Interviewer: The target is a DRBM domain-containing protein from Toxicofera, possibly just one domain of it.

Target sequence: MNALMRLNQIRPGLQYKLLSQSGPVHAPVFTMSVDVDGTTYEASGPSKKTAKLHVAMELLPHILEGCEFDPR

Starting nanobody, numbered sequentially: QVQLQESGGGLVQAGGSLRLSCAASGTTFSLLSMGWYRQAPGKQREWVAGIFSDGGTIYADFVKGRFTISRDNAKNTVFLQMNSLKPEDTAVYYCNRLVGRRSLSKLPWGKGTQVTVSS

This is the structural model for those sequences.
Amino acid sequence: MNALMRLNQIRPGLQYKLLSQSGPVHAPVFTMSVDVDGTTYEASGPSKKTAKLHVAMELLPHILEGCEFDPR
Amino acid sequence: QVQLQESGGGLVQAGGSLRLSCAASGTTFSLLSMGWYRQAPGKQREWVAGIFSDGGTIYADFVKGRFTISRDNAKNTVFLQMNSLKPEDTAVYYCNRLVGRRSLSKLPWGKGTQVTVSS
Repeated sequence: MNALMRLNQIRPGLQYKLLSQSGPVHAPVFTMSVDVDGTTYEASGPSKKTAKLHVAMELLPHILEGCEFDPR
Repeated sequence: QVQLQESGGGLVQAGGSLRLSCAASGTTFSLLSMGWYRQAPGKQREWVAGIFSDGGTIYADFVKGRFTISRDNAKNTVFLQMNSLKPEDTAVYYCNRLVGRRSLSKLPWGKGTQVTVSS
């Protein structure tokens, strides 16, 4: 089970967005993002799926440790 | 109706080790992913470690390789092996489903097990 599947178990319904696609046709770079609790997480990879996986890997510990808004 | 029973805590000197156990029962709680959490006096409960249904593990940054989460599905038990303990690890340790921090208040919590690390 990869990070995308693990993240979905903890926080279902996240909406990933394609921010950009660059590089040559045979070696593209995709940048995907997700907004969670007012914070944007983004990452890149050679495919949309891999970019999403990298976003999930970054987001998992933050979701578990907390992304708290702390009003005074 | 989920029931959680944490055990294995105690008093240990800094640098020591403890192995915590969590017995889980109930059809709702026999779920896919489990975690350990801790709460020190005057602080909010914080996530320590998680284990997914496929056995994959994830740890809070402060663990830095000192703790190992594992599970025995035949016994519906989750473990936390804690090595190289520090005084700052002193807390009541709880097990529960692995959820995001915003969802912790929705969970039923057990009594926990006290871990005290002295210098």

Designer: Every structure and every effect on binding here is a computed prediction, not a measurement.

Interviewer: The first mutant puts Gly56Glu and Ile58His into the binder's CDR2. The starting design has no reliable pose, so the old residues have no assignable contacts. Does the binder become less sticky?

Designer: Yes, it is predicted to be less sticky. Its placement is also uncertain, so contacts can't explain why.

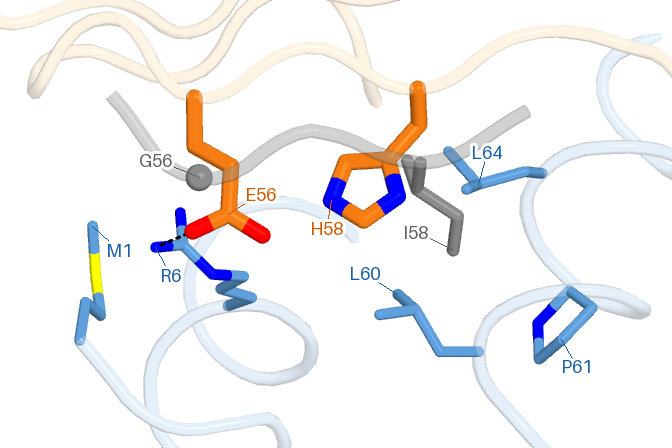
Ile58His and Gly56Glu with target Arg6, Leu60 and Leu64; in close-ups, old side chains are gray, new ones orange and target residues blue. Dashes in these pictures mark polar contacts in a single prediction; the discussion ignores those that don't recur across predictions.

Interviewer: Back on the starting design, tell me if Leu32Val in CDR1, Gly56Ala in CDR2, and Leu98Lys and Arg101Ser in CDR3 compromise binding.

Designer: Yes, predicted binding is compromised. No convincing pose emerges, and the four effects can't be separated.

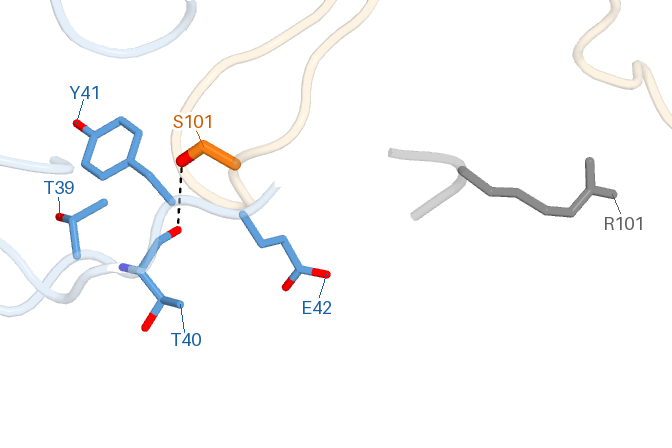
Arg101Ser with target Thr39, Thr40, Tyr41 and Glu42, the old binder overlaid on the new pose.

Interviewer: Is binding preserved with just Leu98Glu and Arg101Leu?

Designer: No, it's predicted to be reduced. The pair makes CDR3 more negative, but without a dependable pose I can't blame charge.

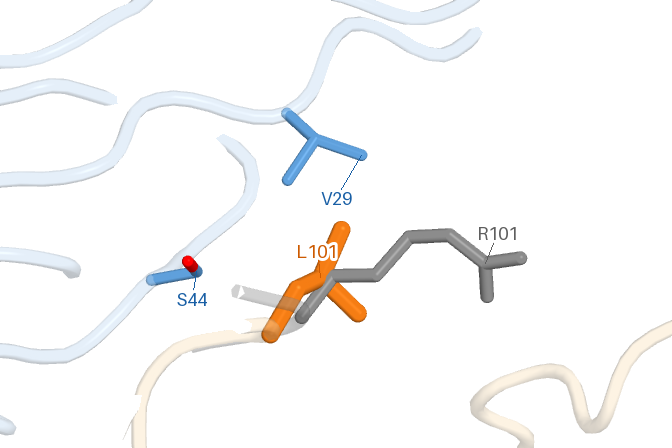
Arg101Leu with target Val29 and Ser44, the old binder overlaid on the new pose.

Interviewer: Is Asp54Tyr in CDR2, with Gly100Asp in CDR3, an upgrade?

Designer: No, a predicted downgrade. The binder again finds no settled position, leaving the cause open.

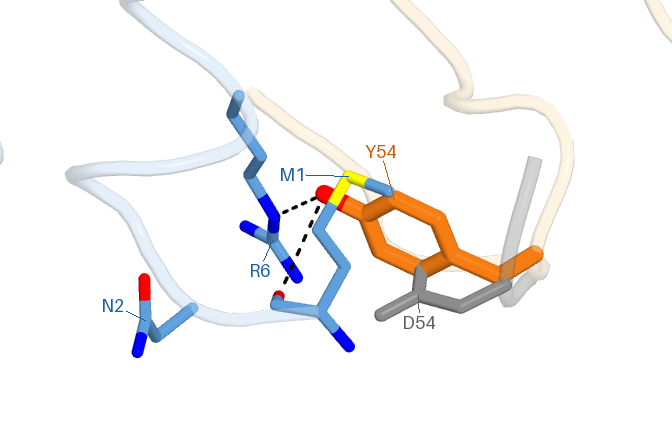
Asp54Tyr with target Met1, Asn2 and Arg6.

Interviewer: True or false: with Ser33Lys in CDR1 and Gly56Ala, the binder no longer binds as well as the starting design.

Designer: True, it is expected to bind less well, and there are no trustworthy contacts to interpret. The start remains the best design so far.

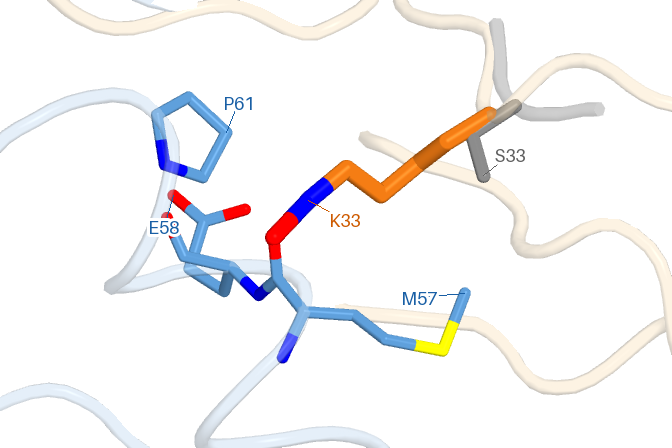
Ser33Lys with target Met57, Glu58 and Pro61, the old binder overlaid on the new pose.

Interviewer: Is binding impaired by Ser53Thr in CDR2 with Arg101Phe in CDR3?

Designer: Not at all; predicted binding is enhanced, and a credible pose appears. Thr53 hydrogen-bonds to target Gln9. Phe101 makes a backbone-to-backbone hydrogen bond with target Ile63 and rests against Glu65 and Gly66. Anchoring two loops may settle the binder, though neither substitution can claim the credit alone. Both carry forward.

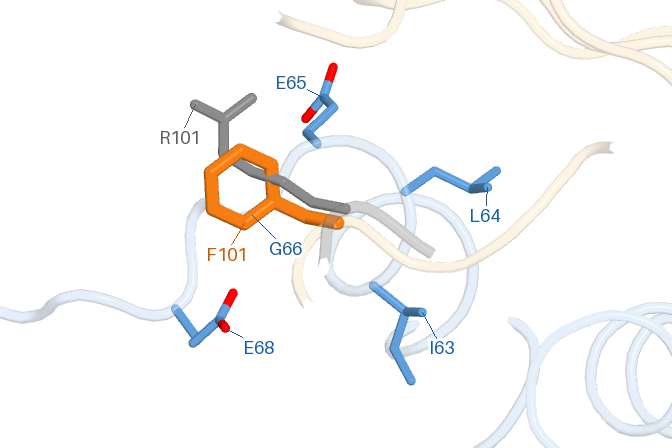
Arg101Phe with target Ile63, Glu65 and Gly66.

Interviewer: In that design, binder Ser33 hydrogen-bonds to target Gln9. Does Ser33Ala make the binder less sticky?

Designer: No, it is predicted to become stickier, and Ala33 stays. Alanine packs against Gln9, while binder Thr53 adds packing and a backbone hydrogen bond to that same residue. Binder Phe52 loses contact with target Met1. Removing the hydroxyl perhaps lets Gln9 sit more snugly against CDR2, so a hydrogen bond can be worth giving up.

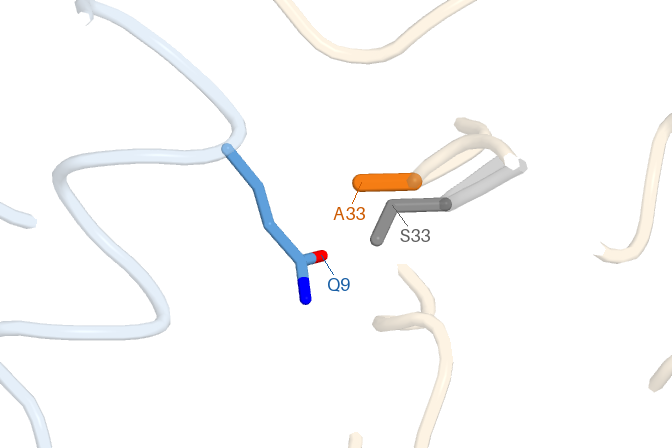
Ser33Ala with target Gln9.

Interviewer: Binder Ile58 lies against target Leu60 and Leu64, Val99 grazes Ile10 and Leu64, and Arg102 packs against Asp37. Tell me if Ile58Val, Val99Ala and Arg102Tyr compromise binding.

Designer: They don't; they strengthen it in the prediction, and all three are kept. Val58 only brushes target Arg6 and Leu64, Ala99 keeps the same faint contacts, and Tyr102 still meets Asp37. Binder Phe52 leaves target Leu60, while binder Arg97 gains a hydrogen bond to the backbone of target Ile10. The smaller side chains may let the loops reseat, but their individual effects are unknown.

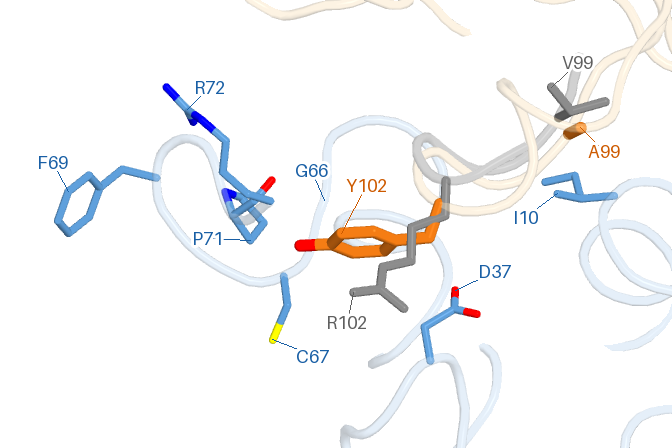
Arg102Tyr and Val99Ala with target Ile10 and Asp37.

Interviewer: Now take Tyr59Ile, Gly100Ala, Phe101Arg and Ser103Asp. Tyr59 has no consistent partner, Gly100 skims target Ile10 and Ile63, Phe101 holds Ile63, Glu65 and Gly66, and Ser103 just reaches Arg11. Is binding preserved?

Designer: Preserved and improved, by prediction, so this becomes the best design so far. Asp103 forms a salt bridge with target Arg11 and Ala100 packs on Ile63, both plausible contributors. Ile59 has no lasting contact either. The restored Arg101 keeps phenylalanine's contacts, including the backbone bond, suggesting that the ring is dispensable there.

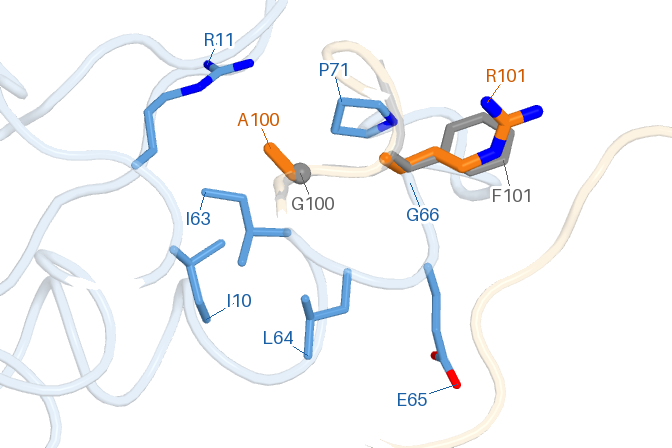
Phe101Arg and Gly100Ala with target Ile63, Glu65 and Gly66.

Interviewer: Binder Phe52 sits against target Arg6, Gln9 and Ile10, and Ala100 against Ile63. Is Phe52Glu with Ala100Val an upgrade?

Designer: No, a large predicted downgrade, with no reliable pose left. Glutamate might seem a partner for Arg6, but it can't replace a ring's broad nonpolar surface. Valine might also crowd position 100.

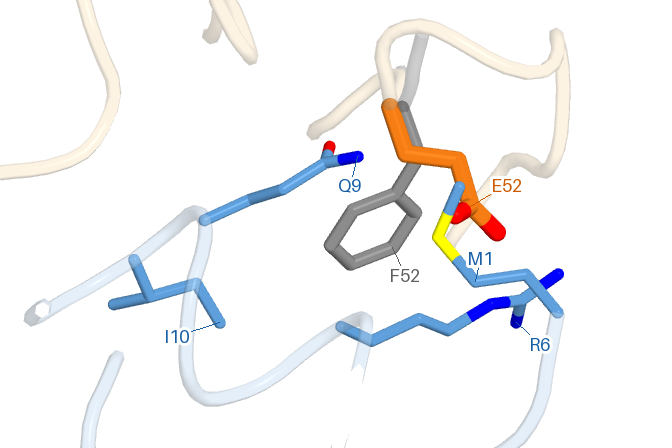
Phe52Glu with target Arg6, Gln9 and Ile10, overlaid on the earlier design's pose.

Interviewer: Binder Thr57 makes only glancing contact with target Arg6. True or false: with Phe52Ser and Thr57Leu, the binder no longer matches the best design so far.

Designer: True, it is predicted to bind far less well, and its placement becomes uncertain. Serine probably leaves the ring's space against the target helix unfilled, although Leu57 may contribute.

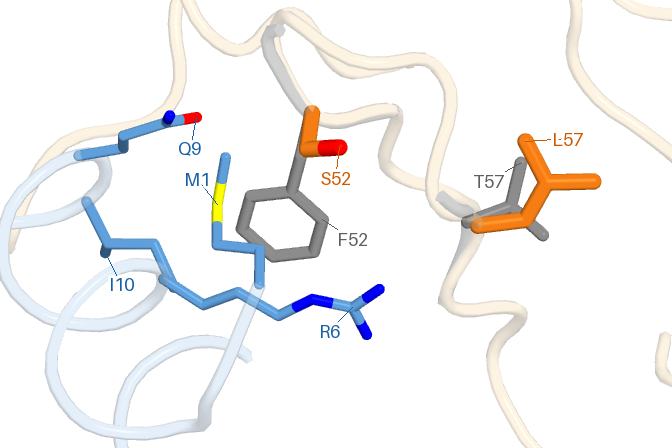
Phe52Ser and Thr57Leu with target Arg6, Gln9 and Ile10, overlaid on the earlier design's pose.

Interviewer: In CDR3, Leu98 packs against target Ile10 and Leu64, while Ser105 has no regular partner. Is binding impaired by Leu98Phe and Ser105Gly?

Designer: Not at all; it's predicted to be enhanced, and both are carried forward. The pose shifts, with Phe98 on Ile10 and Gly105 making no stable contact. Binder framework residue Trp47 trades target Glu65 for Ile63 and Cys67, and Phe52 gains target Phe69. Binder Ala100 loses its packing on Ile63, and Arg101 its backbone-to-backbone bond there. The new nonpolar contacts may outweigh those losses, but either substitution could drive the shift.

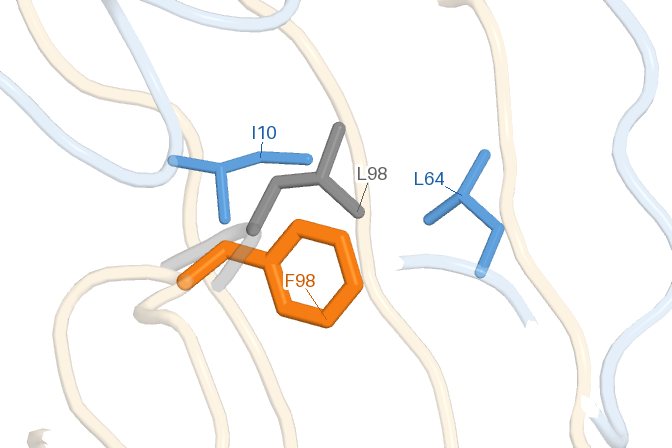
Leu98Phe with target Ile10 and Leu64.

Interviewer: Binder Ala33 touches target Gln9, and Ile59 now pairs its backbone with target Glu68. With Ala33Pro and Ile59Val, does the binder become less sticky?

Designer: Yes, far less sticky in the model. Pro33 still touches Gln9, but the pose moves and Val59 loses the Glu68 bond. Binder Thr57 also loses its backbone bond to target Asp70, Trp47 leaves Ile63, and Phe52 leaves Phe69, although Phe98 gains Leu64. Valine can make the same backbone bonds as isoleucine, so I suspect proline's rigid ring, without being able to isolate it.

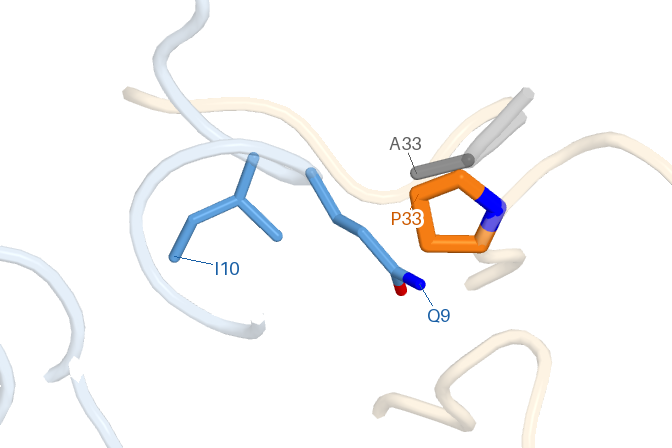
Ala33Pro with target Gln9 and Ile10.

Interviewer: Consider Phe52Leu, Asp54Trp, Thr57Arg and Ala99Trp. Phe52 contacts target Arg6, Gln9, Ile10 and Phe69. Asp54 touches Met1 and forms a salt bridge with Arg6, Thr57 bonds to Asp70's backbone, and Ala99 grazes Ile10. Tell me if these compromise binding.

Designer: Yes, predicted binding is severely compromised, and no clear pose survives. Losing the ring and the salt bridge while adding three bulky side chains offers several possible causes.

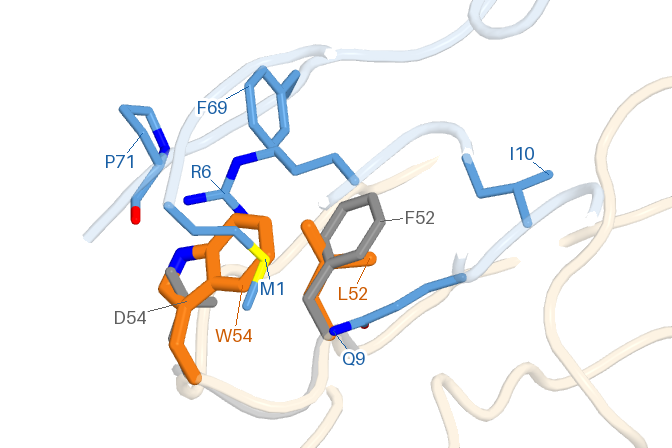
Asp54Trp and Phe52Leu with target Met1, Arg6, Ile10 and Phe69, overlaid on the earlier design's pose.

Interviewer: Is binding preserved with Phe52Leu, Thr57Ala and Ile59Arg? The latter two positions supply the backbone bonds to target Asp70 and Glu68.

Designer: No, it's predicted to be greatly reduced. Both backbone bonds survive, Arg59 adds a salt bridge to Asp70, and binder Val58 gains target Phe69. However, Leu52 reaches only Arg6 and Phe69, dropping Gln9 and Ile10. That lost packing is the likeliest cause, and the new contacts don't compensate.

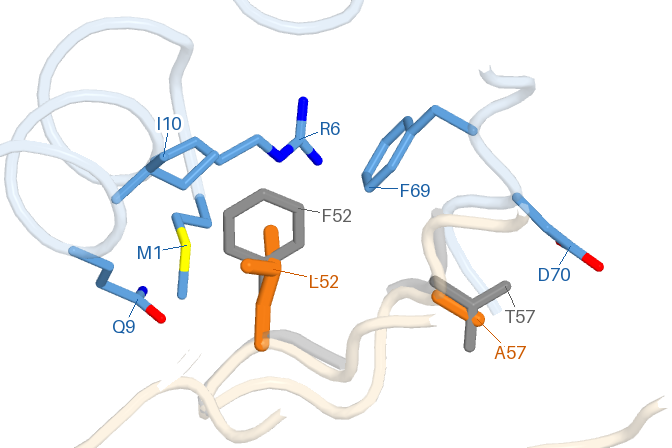
Phe52Leu and Thr57Ala with target Arg6, Gln9, Ile10, Phe69 and Asp70.

Interviewer: Binder Phe52 and Phe98 both pack against target Ile10. Is Phe52Leu with Phe98Leu an upgrade?

Designer: No, a steep predicted downgrade, without a dependable pose. Earlier designs dock with Leu98, which casts more suspicion on position 52, though shrinking both side chains may compound the loss.

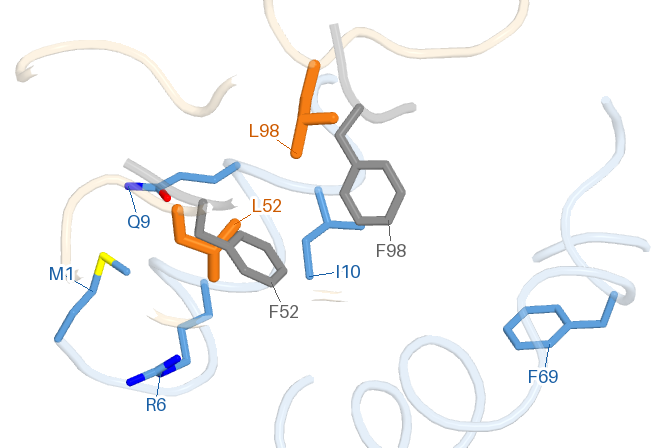
Phe52Leu and Phe98Leu with target Arg6, Gln9, Ile10 and Phe69, overlaid on the earlier design's pose.

Interviewer: Which design is best overall?

Designer: The one that adds Leu98Phe and Ser105Gly. It also carries Ser33Ala, Ser53Thr, Ile58Val, Tyr59Ile, Val99Ala, Gly100Ala, Arg102Tyr and Ser103Asp. It is predicted to bind far better than the start, with a confidently modelled interface.

Its sequence: QVQLQESGGGLVQAGGSLRLSCAASGTTFSLLAMGWYRQAPGKQREWVAGIFTDGGTVIADFVKGRFTISRDNAKNTVFLQMNSLKPEDTAVYYCNRFAARYDLGKLPWGKGTQVTVSS

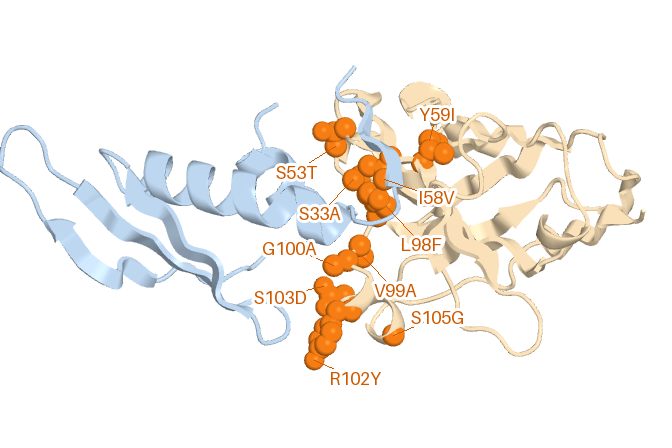
The final complex, with the target pale blue, the binder pale orange and side chains that differ from the start as orange spheres.

Interviewer: What does this target want from a binder?

Designer: The predictions favor aromatic packing on the target helix bearing Arg6, Gln9 and Ile10. Binder Phe52 spans all three and reaches Phe69, while Phe98 adds cover on Ile10. Target Gln9 suits a small Ala33 and a hydrogen-bonding Thr53, and Ile10's backbone bonds to binder Arg97 and Ala100.

A second nonpolar patch, target Ile63, Leu64 and Cys67, takes binder Trp47, with Val58 on the latter two. Alongside it, binder Thr57, Ile59 and Asp61 pair their backbones with target Asp70, Glu68 and Gly66, so backbone placement probably matters most there.

Complementary charges complete the modelled interface: binder Asp54 with target Arg6, Asp103 with Arg11, and Lys64 with Glu68. Binder Tyr102 packs against target Arg11 and Asp37, and Arg101 bonds to the backbone of Ile63 and Glu65.

Above all, the predictions favor keeping Phe52: every mutant replacing it fares far worse, though each includes other substitutions. They also argue, less firmly, against proline at 33, against adding several bulky side chains at once, and against trading aromatic packing for an extra salt bridge.